# Side-chain requirements of a minibinder against a metal-sensitive transcriptional regulator

A binder at this site had to cover nonpolar side chains on a largely helical surface while accommodating the acidic and basic groups among them. The target was a metal-sensitive transcriptional regulator from Sulfobacillus acidophilus, or possibly one domain of it, and the binder was a helical protein of 78 residues. All structures and binding effects described here are model predictions, and none was observed experimentally.

Target sequence: MDTEDRIVYWDDQEILNRLRRIEGQIRGVQQLVLKHETCRAILTQLSAVEGALRQVSRIVQTCSVAEALVEEAQFTEVDVSQIRETLKKVLKS

Starting binder: SEKEEIKALFRAITRLLKRAVEKKEEGSEDGKKEAITNLKIAKRKLKILEKIAKEEGGASLKAAKILLDIVEEALKKI

Co-folded model of the target and the binder:
């Protein structure tokens, strides 16, 4: 029995896939810099990276809410799963 | 107690958010209006929760701030 394992309230693959995509976008920025592309082209790509990272931050933020609900309000794992899905849908538009 | 009030607020807020999503997914103008109403009520309750949680601090305060930001973003986009 491993009493130090944390219950995690995120989907590893969702986060890792998004981070992998961001890695590719950053390498794309590196190429734009190396090829001396216009500042506008570089700024456009940087803006895309910023947006993608903000989405990952939102996923982690909803997991922080889930932790608080379990700790402070005695929500069950089923409740937390439903709330996490609800928050994802609230954020989609 | 403050702990019981915090629990009740989180439960009410989550119910309001679930209903807002359900009504938005109907795709009608009436559903959209009801979704906005539920989000506004959730926002009001989140402000109350933030006030109560400031005295307790910790996870409830952080959660209230995150949820409030999410609801405000949703109200801007809808």
């Amino acid at each position: 029995m491993d009493t130090e394992d944390r219950i995690v309230y995120w989907d590893d693959q969702e986060i890792l896939n998004r981070l992998r995509r961001i890695e590719g976008q950053i390498r794309g920025v590196q190429q734009l810099v190396l090829k001396h592309e216009t500042c506008r082209a570089i700024l456009t790509q940087l803006s895309a990276v910023e947006g993608a990272l903000r989405q990952v931050s939102r996923i982690v933020q909803t997991c922080s809410v889930a932790e608080a609900l379990v700790e402070e309000a005695q929500f069950t794992e089923v409740d937390v799963s439903q709330i996490r899905e609800t928050l994802k849908k609230v954020l989609k538009s | 107690s403050e702990k019981e009030e915090i629990k009740a607020l989180f439960r009410a807020i989550t119910r309001l958010l679930k209903r807002a999503v359900e009504k938005k997914e109907e795709g009608s103008e009436d559903g959209k209006k009801e979704a906005i109403t539920n989000l506004k009520i959730a926002k009001r309750k989140l402000k109350i929760l933030e006030k109560i949680a400031k005295e307790e601090g910790g996870a409830s305060l952080k959660a209230a701030k995150i949820l409030l930001d999410i609801v405000e973003e949703a109200l801007k986009k809808i």

Binder helix 1 initially ran along the target from Leu69, Ala73 and Phe75 to Lys89 and Val90. Helix 3 lay against target Val65, Ala68, Leu87 and Leu91, with salt bridges from binder Asp69 and Glu73 to target Arg58. Each mutant was made from and compared with the best design at that point, termed the parent.

## The contact faces of helices 1 and 3

The combination of K18R, V21A and A63G was predicted to be deleterious. Binder Arg18 traded packing on target Thr86 for a hydrogen bond to Gln82. Binder Ala21 only grazed target Lys89 and Val90, which valine had covered, and Gly63 largely lost contact with target Val65. Reduced nonpolar coverage may have outweighed the new bond, although the substitutions were not tested separately.

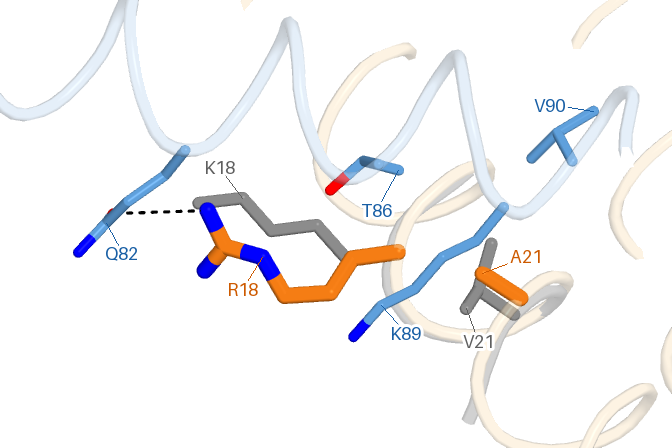
V21A and K18R beside target Gln82, Thr86, Lys89 and Val90, with old side chains in gray, new ones in orange and target residues in blue. Each close-up shows one of several predicted models, with close polar atoms joined by dashes; some don't hold up in repeat predictions, and the text doesn't count them.

With V21M, I70A and E73Q, the modelled interface deteriorated sharply, and no reliable pose was obtained. In the parent, binder Val21 had rested on target Lys89 and Val90, Ile70 on target Leu91, and Glu73 had paired with target Arg58. The mutant altered two packing residues and removed a complementary charge, any of which could have contributed.

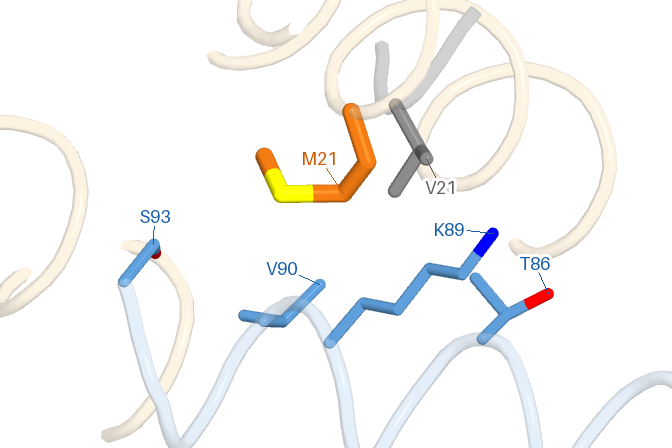
V21M near target Thr86, Lys89, Val90 and Ser93.

I70M alone was predicted to be harmful. The methionine, on helix 3, retained isoleucine's contact with target Leu91 and also reached Gln61, Thr62 and Leu87. Wider reach thus brought no benefit, perhaps because a flexible chain fitted less well than a branched one.

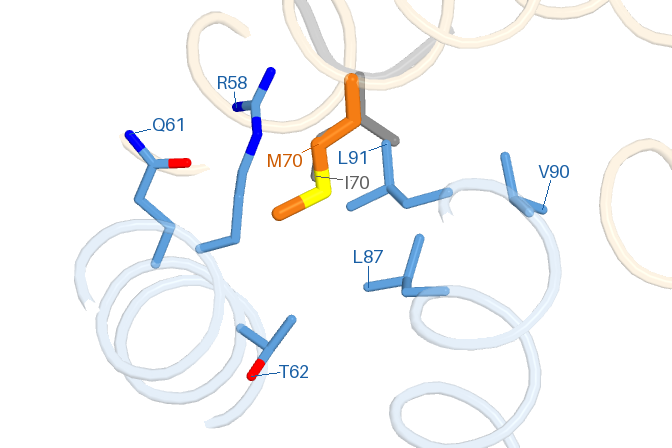
I70M among target Arg58, Gln61, Thr62, Leu87 and Leu91.

The modelled interface deteriorated with L67F. Like leucine, the ring lay against target Val65 and Leu87, and it additionally touched Ile83. Helix 1 gained contacts, but binder Asp69 lost its salt bridge to target Arg58, suggesting that the extra bulk shifted helix 3.

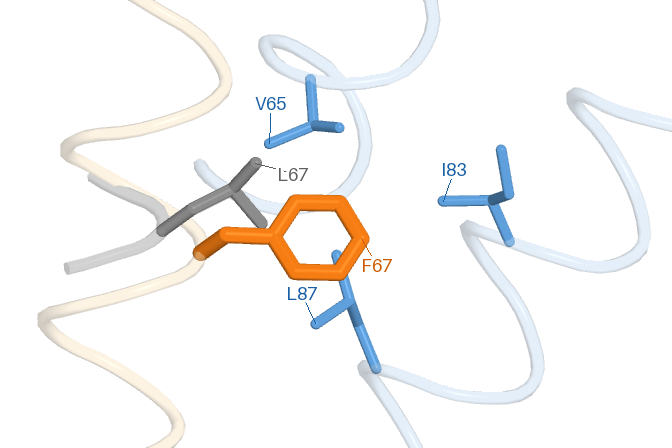
L67F with target Val65, Ile83 and Leu87.

K7R, near the start of helix 1, was predicted to be neutral, and the parent was kept. Arginine preserved the positive charge and the packing on target Ala73 and Gln74 but lacked lysine's hydrogen bond to Gln74. That bond apparently mattered little.

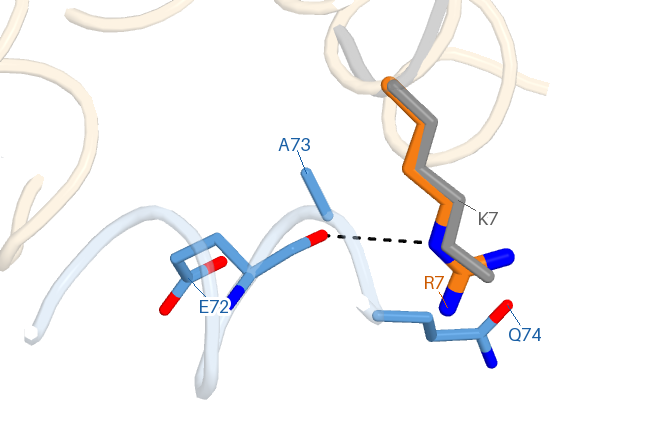
K7R beside target Glu72, Ala73 and Gln74.

L67A was predicted to be harmless, though it offered no gain and was not retained. Alanine still touched target Leu87 but no longer Val65, while binder Phe10 and Thr14 picked up target Ile83 and Thr86, respectively. Position 67 seemed to tolerate a loss of volume better than an increase.

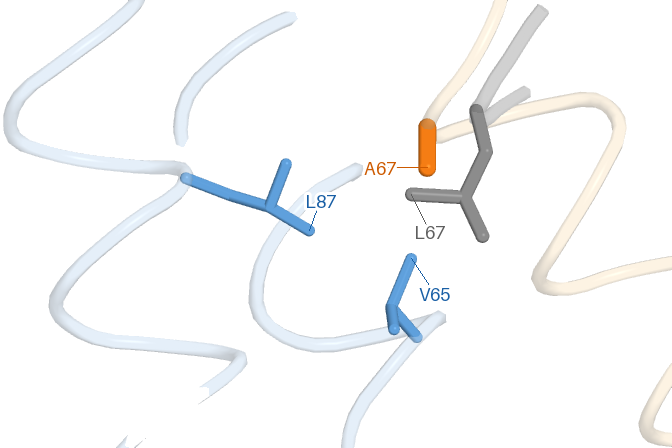
L67A with target Val65 and Leu87.

A63F was predicted to be strongly deleterious, leaving no credible binding pose. The parent's alanine had placed its methyl group directly against target Val65. The helices probably approached too closely here to admit a phenyl ring.

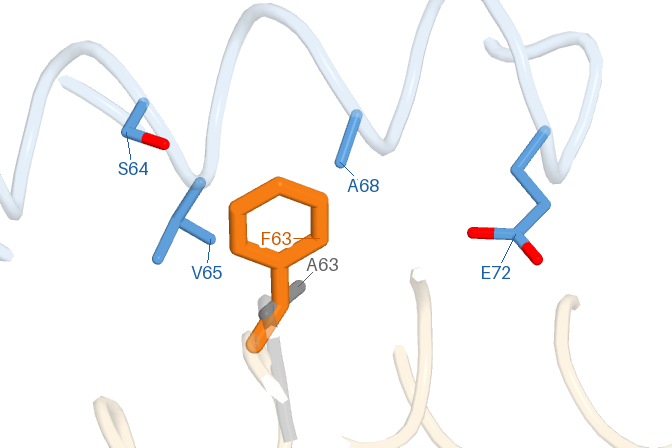
A63F near target Ser64, Val65, Ala68 and Glu72.

## The region around target Glu72 and Phe75

A mutant carrying F10D, T14W and S60K was predicted to be very harmful and could not be placed confidently. Binder Phe10 had been seated on target Leu69, Ala73 and Phe75, and Thr14 on target Phe75 and Ile83, while Ser60 had hydrogen-bonded to target Glu72. A carboxylate in the nonpolar seat of Phe10 was a plausible cause, but the other substitutions could not be excluded.

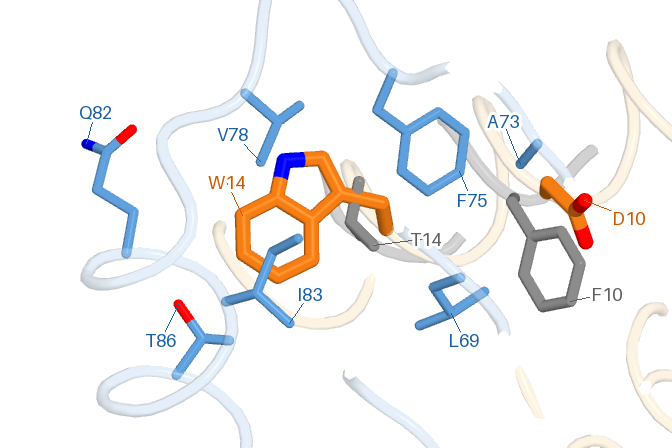
T14W and F10D near target Leu69, Ala73, Phe75, Ile83 and Thr86.

When K7R was combined with A59K and S60L, the modelled interface improved, and this mutant became the parent. Binder Lys59, at the start of helix 3, kept alanine's contact with target Ala68, extended to Glu72 and formed a salt bridge with Glu71. Binder Leu60 added packing on target Ala68 and hydrogen-bonded to Glu72 through its own backbone. Binder Arg7 bonded to target Gln74 and reached Phe75. Since K7R alone had been neutral, the gain probably involved the helix 3 pair, which supplied a matching charge and nonpolar cover at an acidic edge.

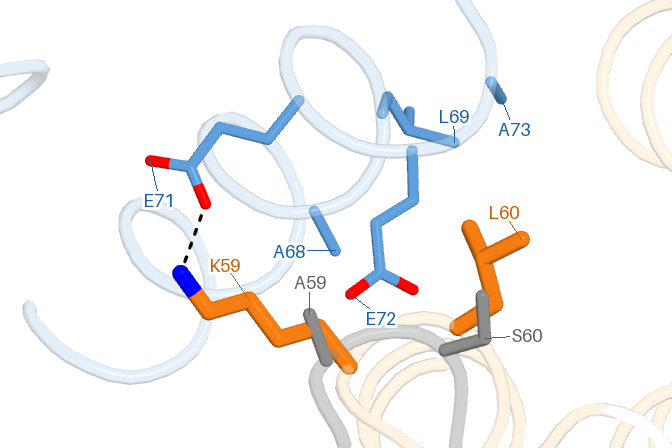
A59K and S60L with target Ala68, Leu69, Glu71, Glu72 and Ala73.

K3H, R7L and I66H together were predicted to be highly deleterious, and no dependable pose emerged. Binder Lys3 had scarcely reached target Glu72, whereas Arg7 had engaged target Ala73, Gln74 and Phe75, and Ile66 had covered target Gln61 and Val65. Leucine could not reproduce arginine's hydrogen bond, and histidine put a polar ring at a packing position, but their shares were unresolved.

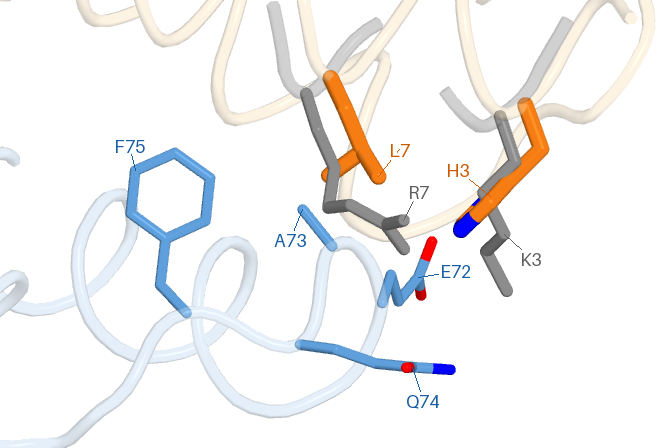
R7L and K3H beside target Glu72, Ala73, Gln74 and Phe75.

The single substitution L60Y made the modelled interface deteriorate markedly. Tyrosine lay against target Glu72 and Ala73 and hydrogen-bonded to the Glu72 backbone, but gave up leucine's contact with Ala68. The ring may have been too large to settle against that part of the target helix.

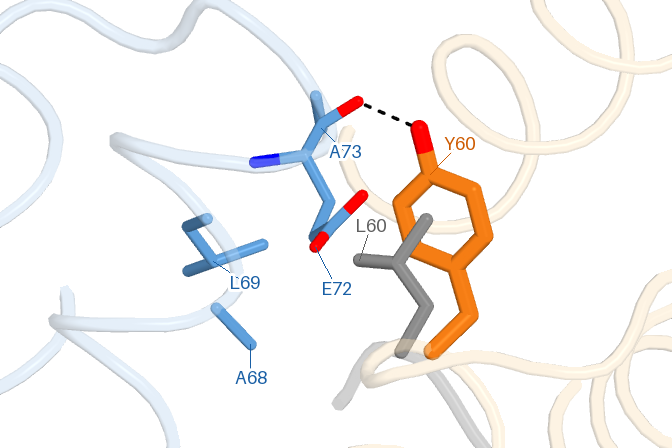
L60Y with target Ala68, Leu69, Glu72 and Ala73.

## The nonpolar core and its periphery

The K24E, L67K and I70M mutant was predicted to be severely harmful and yielded no trustworthy pose. Binder Lys24 had only brushed target Ser93 in this parent, while Ile70 had packed on target Arg58 and Leu91. L67K put a charge where leucine had met target Val65 and Leu87. The cost of burying it may have compounded I70M, which had been unfavorable alone.

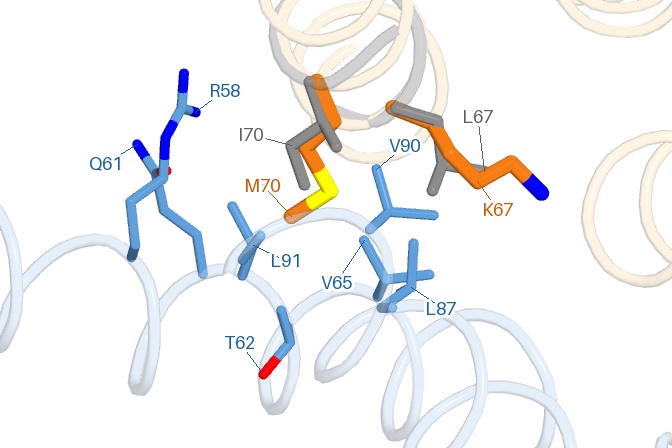
I70M and L67K, with the mutant superimposed on the earlier design's pose, near target Arg58, Val65, Leu87 and Leu91.

The modelled interface deteriorated greatly with L17Y, I66K and A74I, and the binder's position became uncertain. Binder Leu17 had made only marginal contact with target Thr86 and Leu87, as had Ala74 with target Val90. Enlarging them might have caused crowding, while Lys66 brought a charge to the place where isoleucine had covered target Gln61 and Val65.

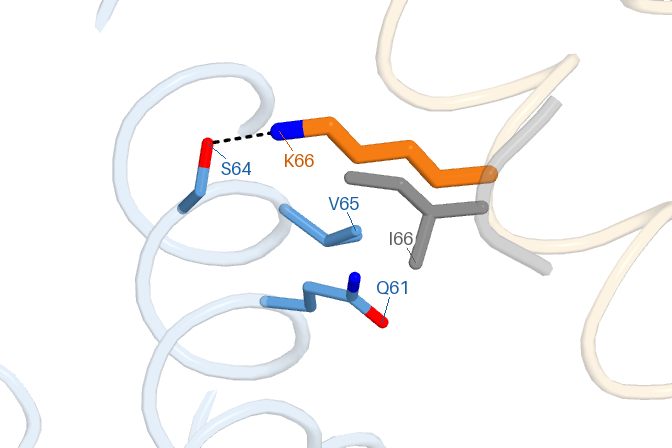
I66K beside target Gln61, Ser64 and Val65.

E25D, at the end of helix 1, was predicted to be neutral and was not adopted. Glu25 had formed a salt bridge with target Lys89 in the starting design but hardly touched it in this parent. The shorter aspartate made no persistent contact, so little appeared to be lost.

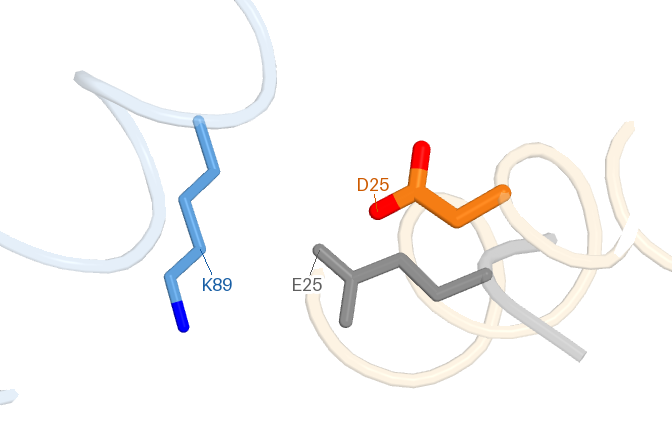
E25D near target Lys89.

K3M, T14F and K18Y left the modelled interface rated about the same, and the parent stood. Binder Phe14 extended threonine's packing on target Ile83 to Leu69 and Leu87, while Met3 and Tyr18 remained as peripheral as the lysines they replaced. Position 14 could therefore hold an aromatic ring, without net benefit in this combination.

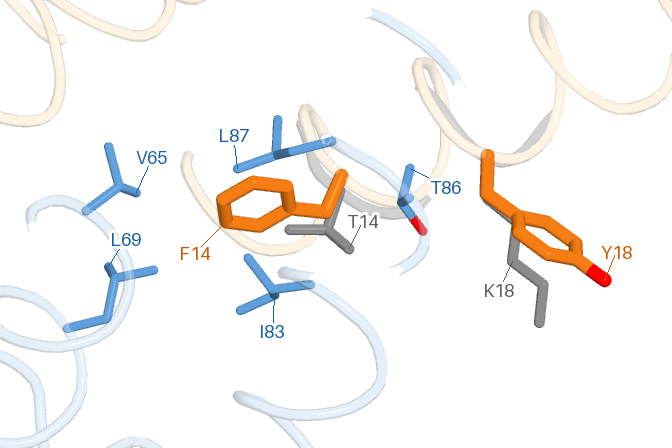
T14F and K18Y with target Val65, Leu69, Ile83, Thr86 and Leu87.

A53N was predicted to be beneficial and was carried into the new parent. Neither alanine nor asparagine at this helix 2 position made lasting contact with the target. Far from it, binder Lys24 regained a hydrogen bond to the backbone of target Lys92. The effect was presumably indirect, and the contacts did not explain it.

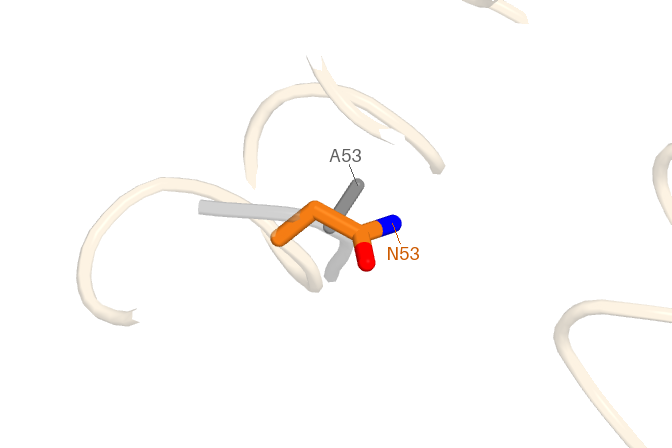
A53N, with no target residue close enough to be drawn.

## Along the face of helix 3

L60W, A63M and E73A were jointly predicted to be strongly deleterious. Binder Trp60, like the earlier tyrosine, left target Ala68 for Ala73 while keeping Glu72. Binder Met63 spread from target Val65 to Ala68 and Leu69, and Ala73 of the binder could not maintain the salt bridge to target Arg58. The Lys24 hydrogen bond also disappeared. Crowding and the lost charge pair were both plausible causes.

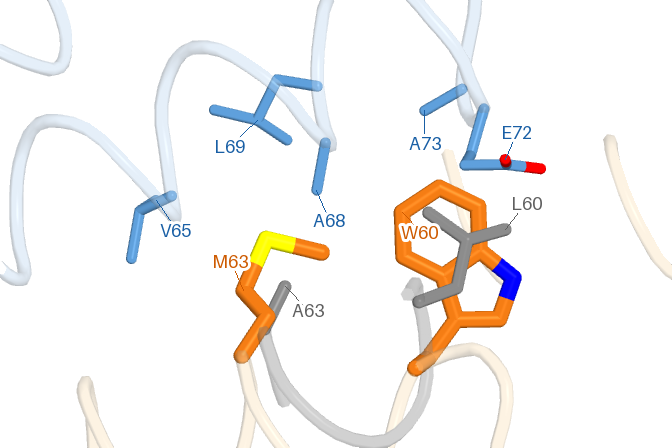
L60W and A63M with target Val65, Ala68, Leu69, Glu72 and Ala73.

A74Q was predicted to be harmless but no improvement, and it was set aside. Where alanine had barely reached target Val90, glutamine packed against it and hydrogen-bonded to its backbone. At the other end of the site, binder Arg7 lost its contacts with target Gln74, one of several rearrangements that may have offset the gain.

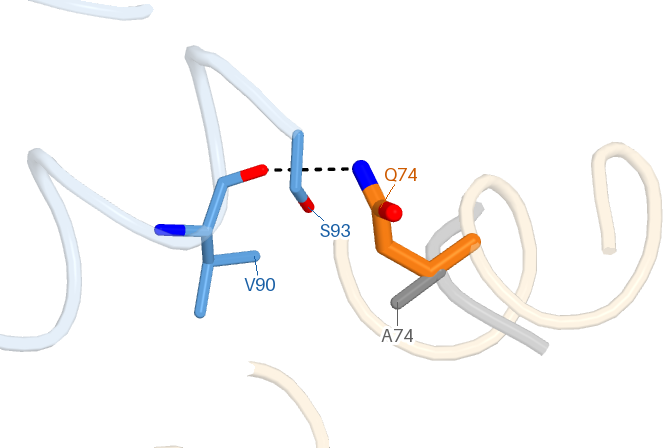
A74Q beside target Val90 and Ser93.

With A63Y, I66L and I70S, the modelled interface deteriorated drastically and no convincing pose remained. Binder Ala63 and Ile66 had both rested on target Val65, and Ile70 on target Arg58, Leu87 and Leu91. The result resembled that of A63F, suggesting another ill-fitting ring, although the reshaped position 66 and the small polar Ser70 may also have contributed.

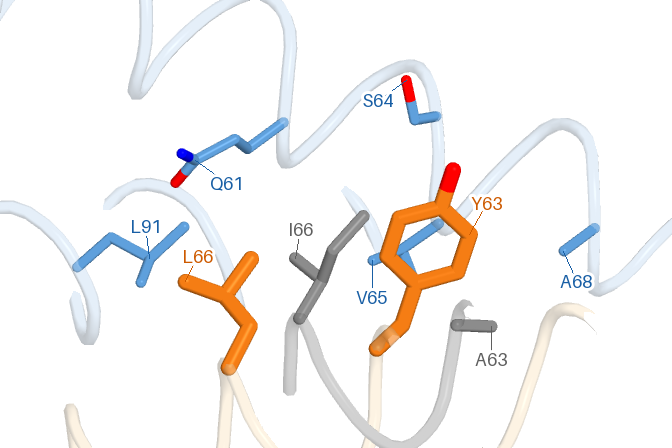
A63Y and I66L near target Gln61, Ser64, Val65, Ala68 and Leu91.

## The resulting interface

The best design carried K7R, A53N, A59K and S60L. It was predicted to bind better than the starting design, with a confidently modelled interface.

Final binder: SEKEEIRALFRAITRLLKRAVEKKEEGSEDGKKEAITNLKIAKRKLKILEKINKEEGGKLLKAAKILLDIVEEALKKI

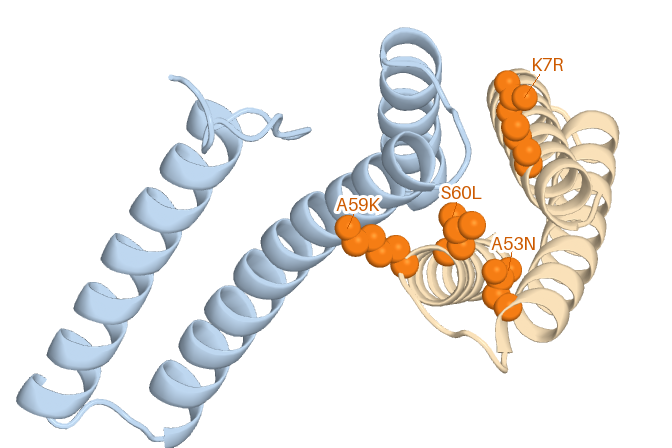
The whole final complex, with the target in pale blue, the binder in pale orange and side chains that differ from the start as orange spheres.

The predictions favored a compact nonpolar face on binder helix 3, with Ala63, Ile66, Leu67 and Ile70 covering target Val65, Leu87 and Leu91. Single substitutions supported a small residue at 63, isoleucine over methionine at 70, and leucine or alanine over phenylalanine at 67. On helix 1, the best design kept Phe10 against target Leu69 and Phe75, and Val21 against target Lys89 and Val90, though neither was varied alone.

Around this core, the favored design matched the target's charges: binder Lys59 with target Glu71, Arg11 with target Asp79, and Asp69 and Glu73 with target Arg58. Leucine suited binder position 60, beside target Ala68 and Glu72, and Asn53 helped for reasons that remained unclear. Binder positions 7, 14, 25 and 74 accepted some variation.

The models argued against aromatic rings at binder positions 60, 63 and 67. Less directly, since the evidence came from combined substitutions, they also disfavored charged or polar groups at 10, 66, 67 and 70 and loss of the acid at 73. Additional contacts alone did not ensure better predicted binding.